Engineer: The target is alkylmercury lyase from Actinomycetes, and the binder is an antibody Fv.

Target: MRIEILTIDGCPNGSAAERAVRHALSELGLETEPAVRVIRTPAEAAATAFAGSPTVLVDGVDAVPGSAPIQDLACRVYRTADGPSGHPSAEMLVPALRAALGS

Starting design: VH: QVQLQQSGPRLVRPSQTLSLTCAISGDSVNSEGISWSWIRQSPSRGLEWLGRTSYDSRWKNEYAVSVKSRITVNPDTSRNQFTLQLNSVTPEDTALYYCARTDDDKNGDVFDYWGQGTLVTVSS VL: QSALTQPASVSGSPGQSITISCTGTSSDIGFSWTATWYQQHPDKAPKVLLYYVDYRASGVSSRFSGSKSGNTASLTISGLQAEDQADYHCSSFAYGEGLVFGGGTKLTVL

In silico complex, binder last:
């Protein structure tokens, strides 16, 4: 299982996304280390499933369904149970992590 | 009830280091999901975010580009405080300095608790 | 220098609505898709009113509302009251810079 957190310089929520990922991994008893990757060009964004900063990828696939990939260097807003947020919650990440374990 | 109490000198000479302290009560400087920032305000430049520190299994610092080469923000868990050090100050660093808390789930710009402010003058 | 442009001042009478603009670029509001608004009374620290353009902070009156069109965010205060007289600031996040603020707007209630 490979976990990547795609970030852009100037977007605020990379650290919070990393915390959410670590929290979700801890809930599942996993010790995988997430990799933080800074996207610097539209070509780099286009080469991935980047959907705005931060994007969490599990085995190359966006962990939070319903967002389209983008080429623009932009931040991302997530809709959570507690209102808008700049990062996914641990709850939102658990389904994708579980699906990857079942593979 | 969270309270932020600032301390530090009000006059600093050009080329010296500006040092301010923000003491925290009602919360912990290493609370996960919380960031601790320094912000300054001047009549000519308005509000400026300078930097932050946060703890998420390790300490992480982020600094504004404009001051990145001169700034350090240091947490201190034993005293439950965080400090600003701004090196090589000039008169353009004269401002009202605030410390502030934010919940990381709210983008890092939703400052819910603020210190009282410290007016720092940089002058010969 | 302020990355976001606000009018220096606006005024209104009690009971009216006023709107304060915060104009950015594709490198800030258009990049981050966010804007945050703060109210600051004299000798006090700023207080958050809205974040993510239109989401009211806890305890903020529904008289405060927000919107965005292109790279311009707007704060609207309806039913203007004397206590609304204050400075108003906006913020967003800029590519390569992080958090940036507007220059501030002084609201006078006549």
């Amino acid at each position: 299982m490979r976990i990547e957190i795609l970030t852009i310089d100037g977007c605020p929520n990379g650290s919070a996304a990393e915390r959410a990922v670590r929290h979700a991994l801890s809930e599942l008893g996993l010790e995988t280390e997430p990799a933080v990757r800074v996207i610097r060009t539209p070509a780099e964004a286009a080469a991935t499933a980047f959907a705005g900063s931060p994007t969490v990828l599990v085995d190359g696939v966006d962990a939070v369904p319903g967002s389209a990939p983008i080429q623009d260097l932009a931040c991302r807003v997530y809709r959570t149970a507690d209102g808008p947020s700049g990062h996914p919650s641990a709850e939102m990440l658990v389904p994708a992590l579980r699906a990857a374990l079942g593979s | 009830q969270v309270q932020l109490q600032q301390s530090g000198p009000r006059l600093v000479r050009p080329s010296q280091t500006l040092s301010l302290t923000c003491a925290i009560s009602g919360d912990s400087v290493n609370s996960e999901g919380i960031s601790w920032s320094w912000i300054r305000q001047s009549p000519s430049r308005g509000l400026e975010w300078l930097g932050r520190t946060s703890y998420d299994s390790r300490w992480k610092n982020e600094y504004a580009v404009s001051v990145k080469s001169r700034i350090t923000v240091n947490p201190d868990t034993s005293r439950n405080q965080f400090t600003l050090q701004l090196n090589s100050v000039t008169p353009e660093d004269t401002a009202l300095y605030y410390c502030a808390r934010t919940d990381d789930d709210k983008n890092g710009d939703v400052f819910d608790y603020w210190g009282q402010g410290t007016l720092v003058t940089v002058s010969s | 220098q302020s990355a976001l442009t606000q009018p220096a001042s606006v005024s209104g009478s009690p009971g009216q609505s006023i709107t304060i603009s915060c104009t950015g670029t594709s490198s800030d509001i258009g990049f981050s898709w966010t804007a945050t608004w703060y109210q600051q009374h004299p000798d006090k620290a700023p207080k958050v009113l809205l974040y993510y353009v239109d989401y009211r902070a806890s305890g903020v009156s529904s008289r405060f509302s927000g919107s965005k069109s292109g790279n311009t965010a707007s704060l609207t205060i309806s039913g203007l009251q004397a206590e609304d007289q204050a400075d108003y600031h906006c913020s967003s996040f800029a590519y390569g810079e992080g958090l940036v603020f507007g220059g501030g707007t002084k609201l006078t209630v006549l």

Where does the antibody sit?

Analyst: Mostly on target loops, around Ile8 to Asn13, Asp72 to Val77 and Asp82 to His87, beside a helix carrying Arg19. Antibody residues are marked HC or LC for heavy or light chain and numbered sequentially along each; unmarked residues are the target's. Binding is never measured here: all structures and outcomes are computed predictions.

Engineer: With that design as the template, our running best, what does HC N107A + LC T34Y do?

Analyst: HC Asn107 hydrogen-bonds to Asn13, and LC Thr34 grazes Val77. The variant ranks worse. The tyrosine meets Pro12 and Cys75 and bonds to Asn13, while the alanine loses contact. That loss may outweigh the gain, though neither mutation is isolated.

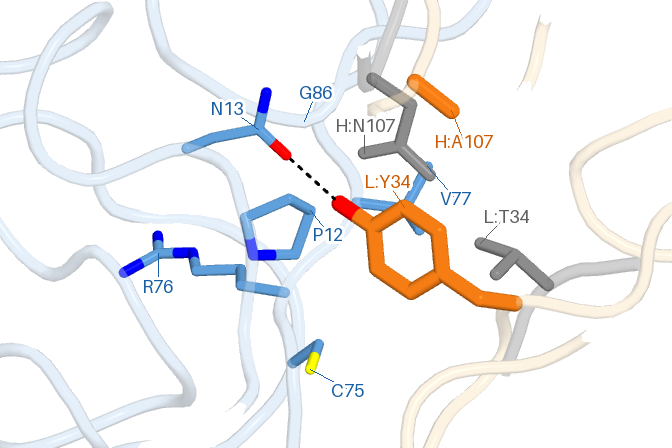
LC T34Y + HC N107A near Pro12, Asn13 and Cys75, with old side chains gray, new ones orange and target residues blue. These views use one predicted model apiece and draw its polar contacts as dashes; the text goes by what most predictions agree on, which may be fewer bonds.

Engineer: And HC E32V + HC K60L + LC Y55S?

Analyst: HC Glu32 brushes Arg19, HC Lys60 forms a salt bridge with Glu18, and LC Tyr55 covers Gly83 and Pro84. This is predicted to be very damaging. The replacements make only glancing contacts, and the bridge from HC Asp105 to Arg19 also disappears. Lost charge pairing and packing probably both contribute.

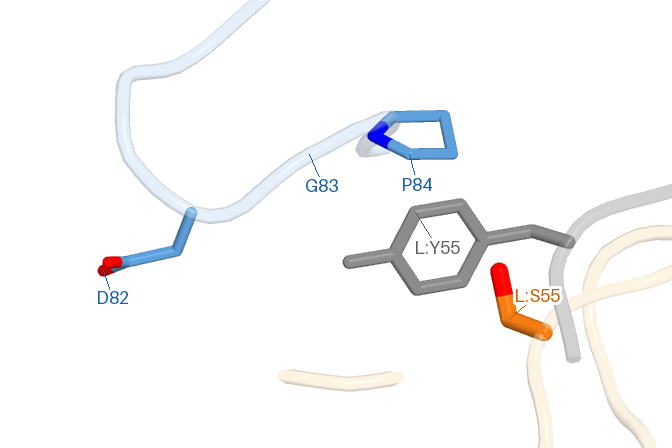
LC Y55S beside Asp82, Gly83 and Pro84.

Engineer: What about LC F31I + LC W33D + LC Y52F?

Analyst: LC Phe31 nestles between the Ile8 and Cys75 loops, LC Trp33 skims Ala74, and LC Tyr52 lies against Val77, Pro84 and Ser85, bonding to the Gly86 backbone. The variant ranks better and becomes the template. The pose shifts: LC Ile31 meets Asp72 and Ala74, LC Asp33 grazes Val77, and LC Phe52 keeps the packing without the bond. HC Asp56 gains a salt bridge to Arg19, so the benefit may come from reseating the antibody.

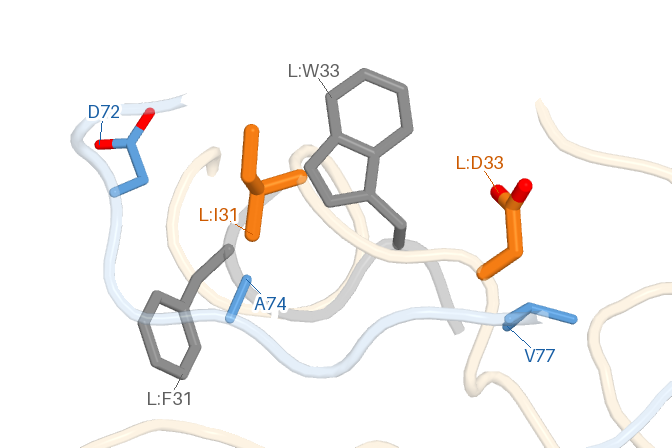
LC F31I + LC W33D near Asp72, Ala74 and Val77, with the old binder overlaid on the new pose.

Engineer: How does HC D105E + LC S32Y + LC Y55F fare?

Analyst: HC Asp105 pairs with Arg19, LC Ser32 brushes Ala74 and Cys75, and LC Tyr55 covers Gly83 and Pro84. It ranks far worse. The antibody has no reliable placement, so crowding by the longer side chains is only a guess.

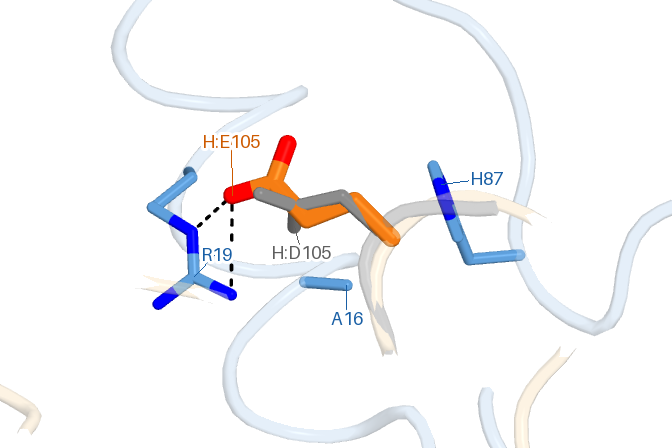
HC D105E with Ala16, Arg19 and His87.

Engineer: And LC S32T + LC F52W + LC F93V?

Analyst: LC Ser32 lies near Cys75, LC Phe52 covers the Val77 patch, and LC Phe93 now contacts Ile8, Gly10, Cys11 and Cys75. These mutations are predicted to be severely harmful. The pose is uncertain; enlarging one ring and removing another may spoil the fit.

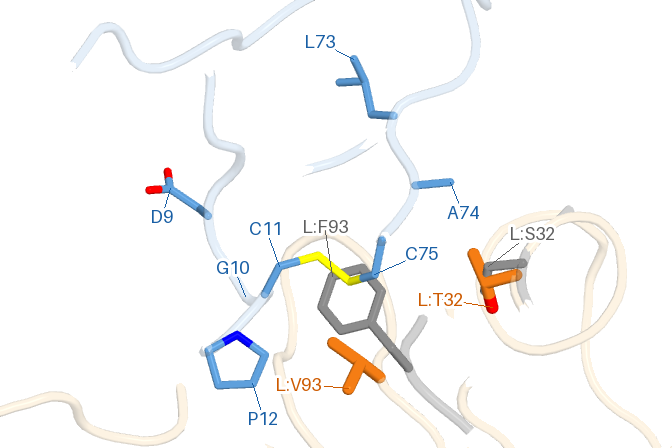
LC F93V + LC S32T near Gly10, Cys11 and Cys75.

Engineer: What of LC I31Y + LC S32W + LC F52L?

Analyst: LC Ile31 rests on Asp72 and Ala74, LC Ser32 skims Cys75, and LC Phe52 covers Val77. The result ranks far worse, with no trustworthy contacts to read. Adjacent bulky rings might overfill this space.

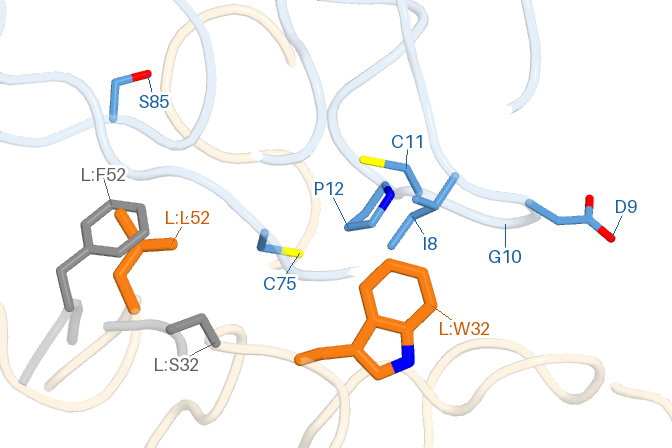
LC F52L + LC S32W with Pro12, Cys75 and Ser85.

Engineer: And HC K106L + LC F52M + LC F93W?

Analyst: HC Lys106 grazes Ser85, while the two phenylalanines cover the Val77 and Cys11 patches. The combination is predicted to be highly damaging, and the pose is unresolved. Every variant replacing LC Phe52 so far does badly, suggesting its shape matters, but other mutations always accompany it.

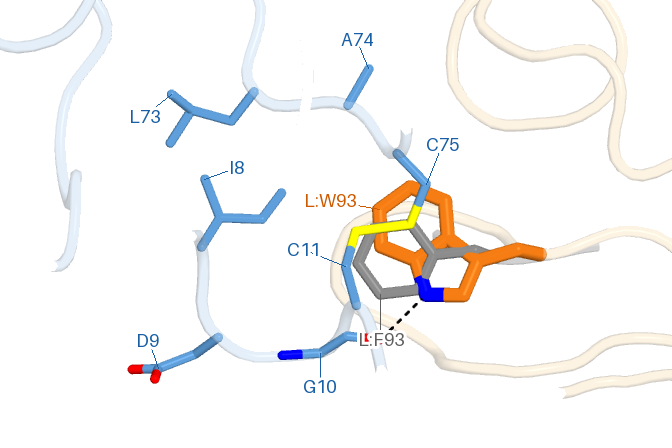
LC F93W beside Ile8, Cys11 and Cys75.

Engineer: What happens with HC I34D + HC R58K + LC T34Y?

Analyst: Neither HC residue has steady target contact, and LC Thr34 just reaches Cys75. This is predicted to be advantageous and becomes the template. The HC replacements remain out of contact. LC Tyr34 lies against Pro12, Cys75, Arg76 and Val77, hydrogen-bonding to Asn13 and the Arg76 backbone. A ring with a polar tip plausibly ties both loops together, though its earlier showing suggests that context matters.

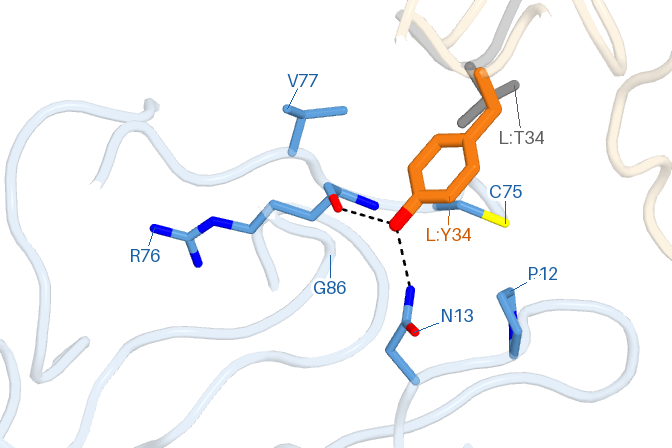
LC T34Y among Pro12, Asn13, Cys75, Arg76 and Val77.

Engineer: And HC S57G + HC N107A + LC G98P?

Analyst: HC Ser57 has no lasting contact, HC Asn107 now only brushes Asn13, and LC Gly98 skims Gly10. The set is predicted to be harmless, ranking about level, so the template stays. The proline rests on Gly10, and neither HC replacement engages. Apparently little is at stake in these contacts.

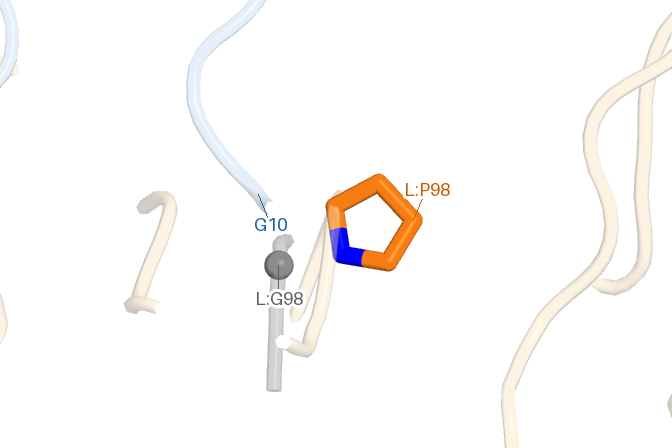
LC G98P beside Gly10.

Engineer: How about LC Y55T + LC Y95E?

Analyst: LC Tyr55 contacts Pro84; LC Tyr95 lies on Ile8 and Leu73 and bonds to the Arg40 backbone. The pair ranks worse. Threonine still meets Pro84, but glutamate keeps only Leu73. Losing aromatic cover on these nonpolar surfaces may be the cost.

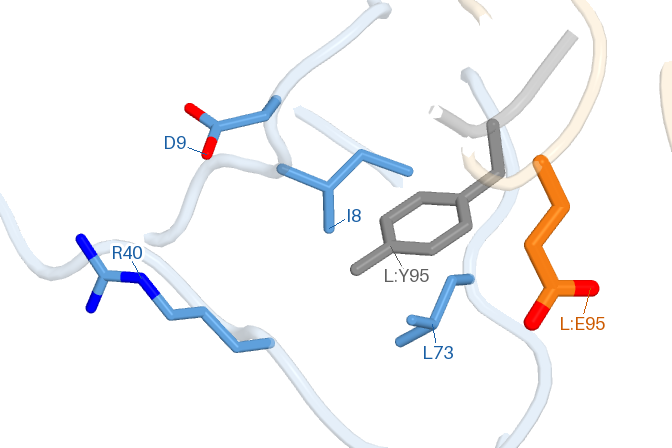
LC Y95E near Ile8, Arg40 and Leu73.

Engineer: And LC Y34T + LC F52Y?

Analyst: LC Tyr34 spans the Pro12 and Cys75 loops, and LC Phe52 covers the Val77 patch. Reverting both is predicted to be very harmful. Threonine retains only Cys75, while LC Tyr52 regains the Gly86 bond. The lost link between loops is the likelier cause.

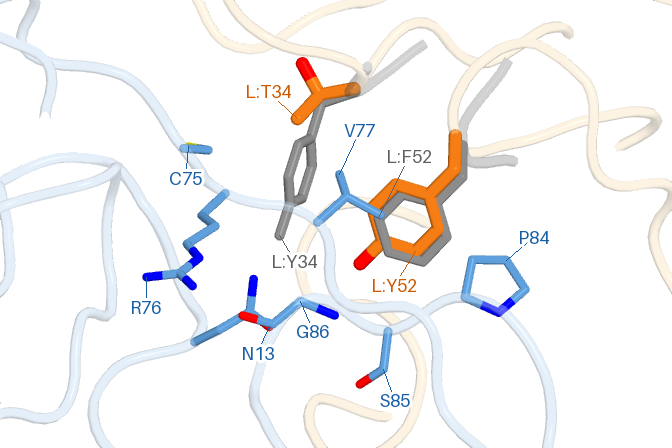
LC F52Y + LC Y34T with Asn13, Cys75, Val77 and Gly86.

Engineer: What does HC D105L + LC Y34F + LC F93D do?

Analyst: HC Asp105 pairs with Arg19, LC Tyr34 bonds to Asn13 and Arg76, and LC Phe93 now rests on Pro12. It ranks far worse. No dependable pose emerges, but removing a charge partner and a hydroxyl while putting an acid beside proline could each hurt.

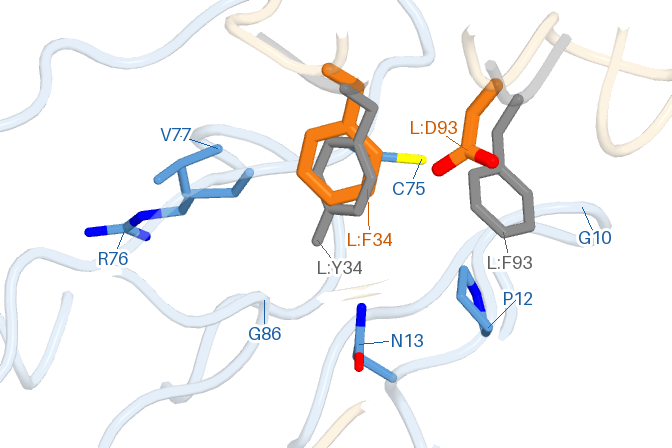
LC Y34F + LC F93D near Pro12, Asn13 and Arg76.

Engineer: And HC N30S + LC I31F + LC F52Y?

Analyst: HC Asn30 lacks steady contact, LC Ile31 meets Asp72 and Ala74, and LC Phe52 covers Val77. This ranks worse. The serine stays clear, LC Phe31 trades Asp72 for Cys11, Leu73 and Cys75, and the Gly86 bond returns. These richer contacts don't explain the decline.

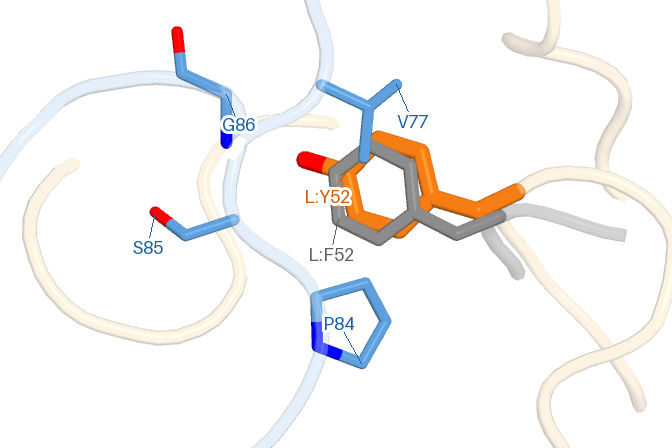
LC F52Y beside Val77, Pro84, Ser85 and Gly86.

Engineer: What about HC D104H + LC G98S?

Analyst: HC Asp104 lightly contacts Asn13, Ala16, Arg19 and His87; LC Gly98 skims Gly10. The pair is predicted to be tolerated, without gain, and isn't kept. HC His104 makes a backbone hydrogen bond with Arg19, and the serine still skims Gly10. Both positions seem peripheral.

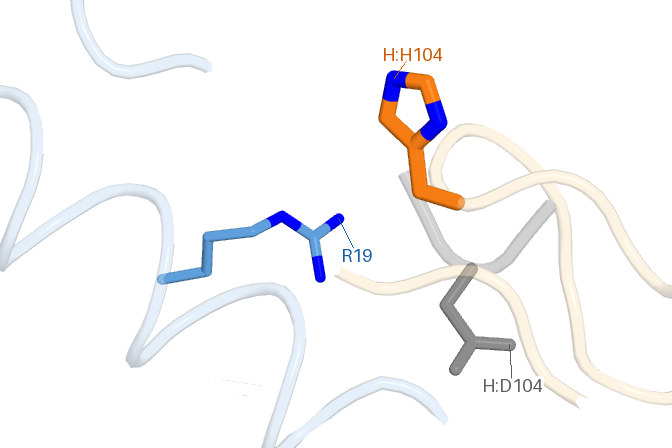
HC D104H beside Arg19, with the old binder overlaid on the new pose.

Engineer: And HC D104S + HC K106Q + LC Y95E?

Analyst: HC Asp104 grazes Arg19, HC Lys106 brushes Ser85 and Gly86, and LC Tyr95 engages Ile8, Leu73 and Arg40. The ranking hardly moves, so the template stands. Glutamate again keeps only Leu73, and glutamine skims Asn13. New hydrogen bonds, HC Ser104 with Arg19 and HC Asn107 with Asn13, may compensate, or LC Tyr95 may be dispensable.

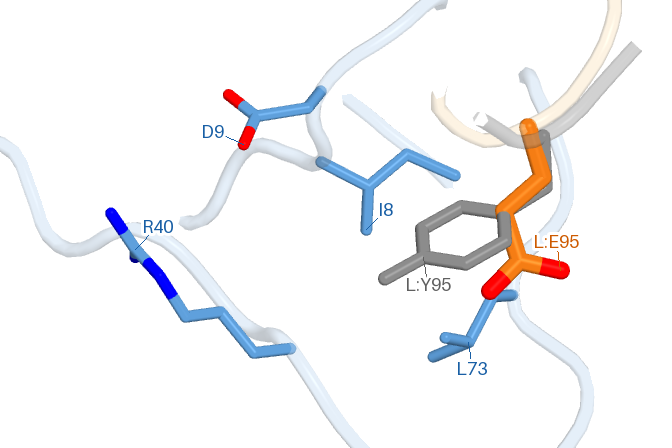
LC Y95E with Ile8, Asp9, Arg40 and Leu73.

Engineer: How does HC N107A + LC G96K fare?

Analyst: HC Asn107 brushes Asn13, and LC Gly96 grazes Asp9. The pair is predicted to be helpful and is kept. LC Lys96 bonds to Asp9 backbone to backbone, and the alanine skims Pro12 and Asn13. HC Asp105 gains hydrogen bonds with Ser85 and His87, as does LC Ser32 with Cys75. The lysine forms no salt bridge, so better loop seating is a plausible reason.

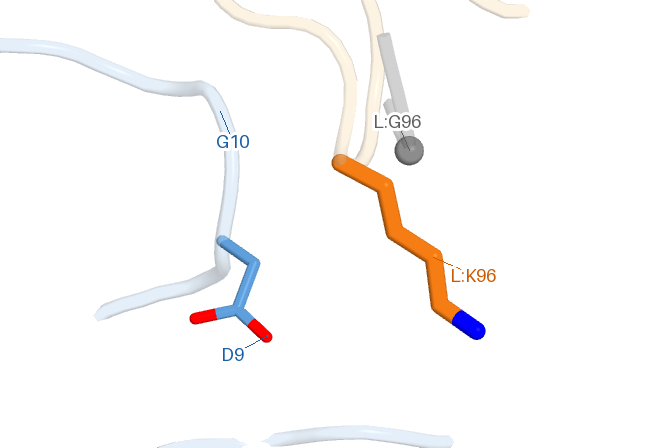
LC G96K beside Asp9 and Gly10.

Engineer: Which design is best overall?

Analyst: That one, which ranks far better than the start and has a confidently predicted interface. It carries HC I34D + HC R58K + HC N107A and LC F31I + LC W33D + LC T34Y + LC Y52F + LC G96K.

Final design: VH: QVQLQQSGPRLVRPSQTLSLTCAISGDSVNSEGDSWSWIRQSPSRGLEWLGRTSYDSKWKNEYAVSVKSRITVNPDTSRNQFTLQLNSVTPEDTALYYCARTDDDKAGDVFDYWGQGTLVTVSS VL: QSALTQPASVSGSPGQSITISCTGTSSDIGISDYATWYQQHPDKAPKVLLYFVDYRASGVSSRFSGSKSGNTASLTISGLQAEDQADYHCSSFAYKEGLVFGGGTKLTVL

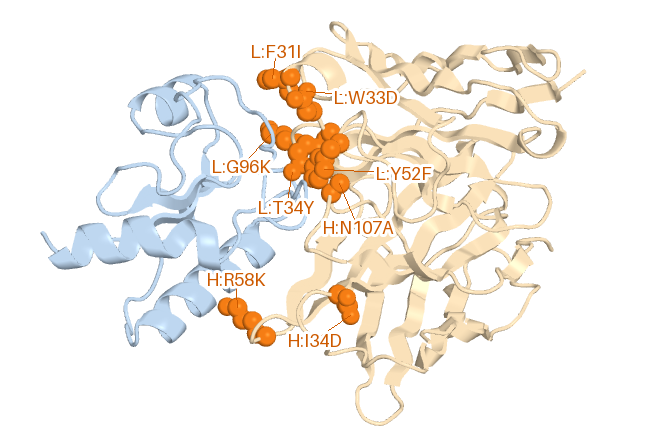
The final complex, target pale blue and binder pale orange, with changed side chains as orange spheres.

Engineer: What does this target want from a binder?

Analyst: The predictions favor LC Tyr34 linking the Pro12 and Cys75 loops, with compact LC Ile31 and small, polar LC Ser32 nearby. They favor aromatic cover from LC Phe52 and LC Tyr55 around Pro84, LC Phe93 on Pro12 and, less certainly, LC Tyr95 on Ile8 and Leu73. Acidic HC Asp56 and HC Asp105 pair with Arg19, while LC Lys96 meets Asp9 through its backbone. Since mutations come in groups, each assignment is tentative, but the predictions argue against bulk at LC position 32, replacing either phenylalanine, and giving up HC Asp105 or LC Tyr34.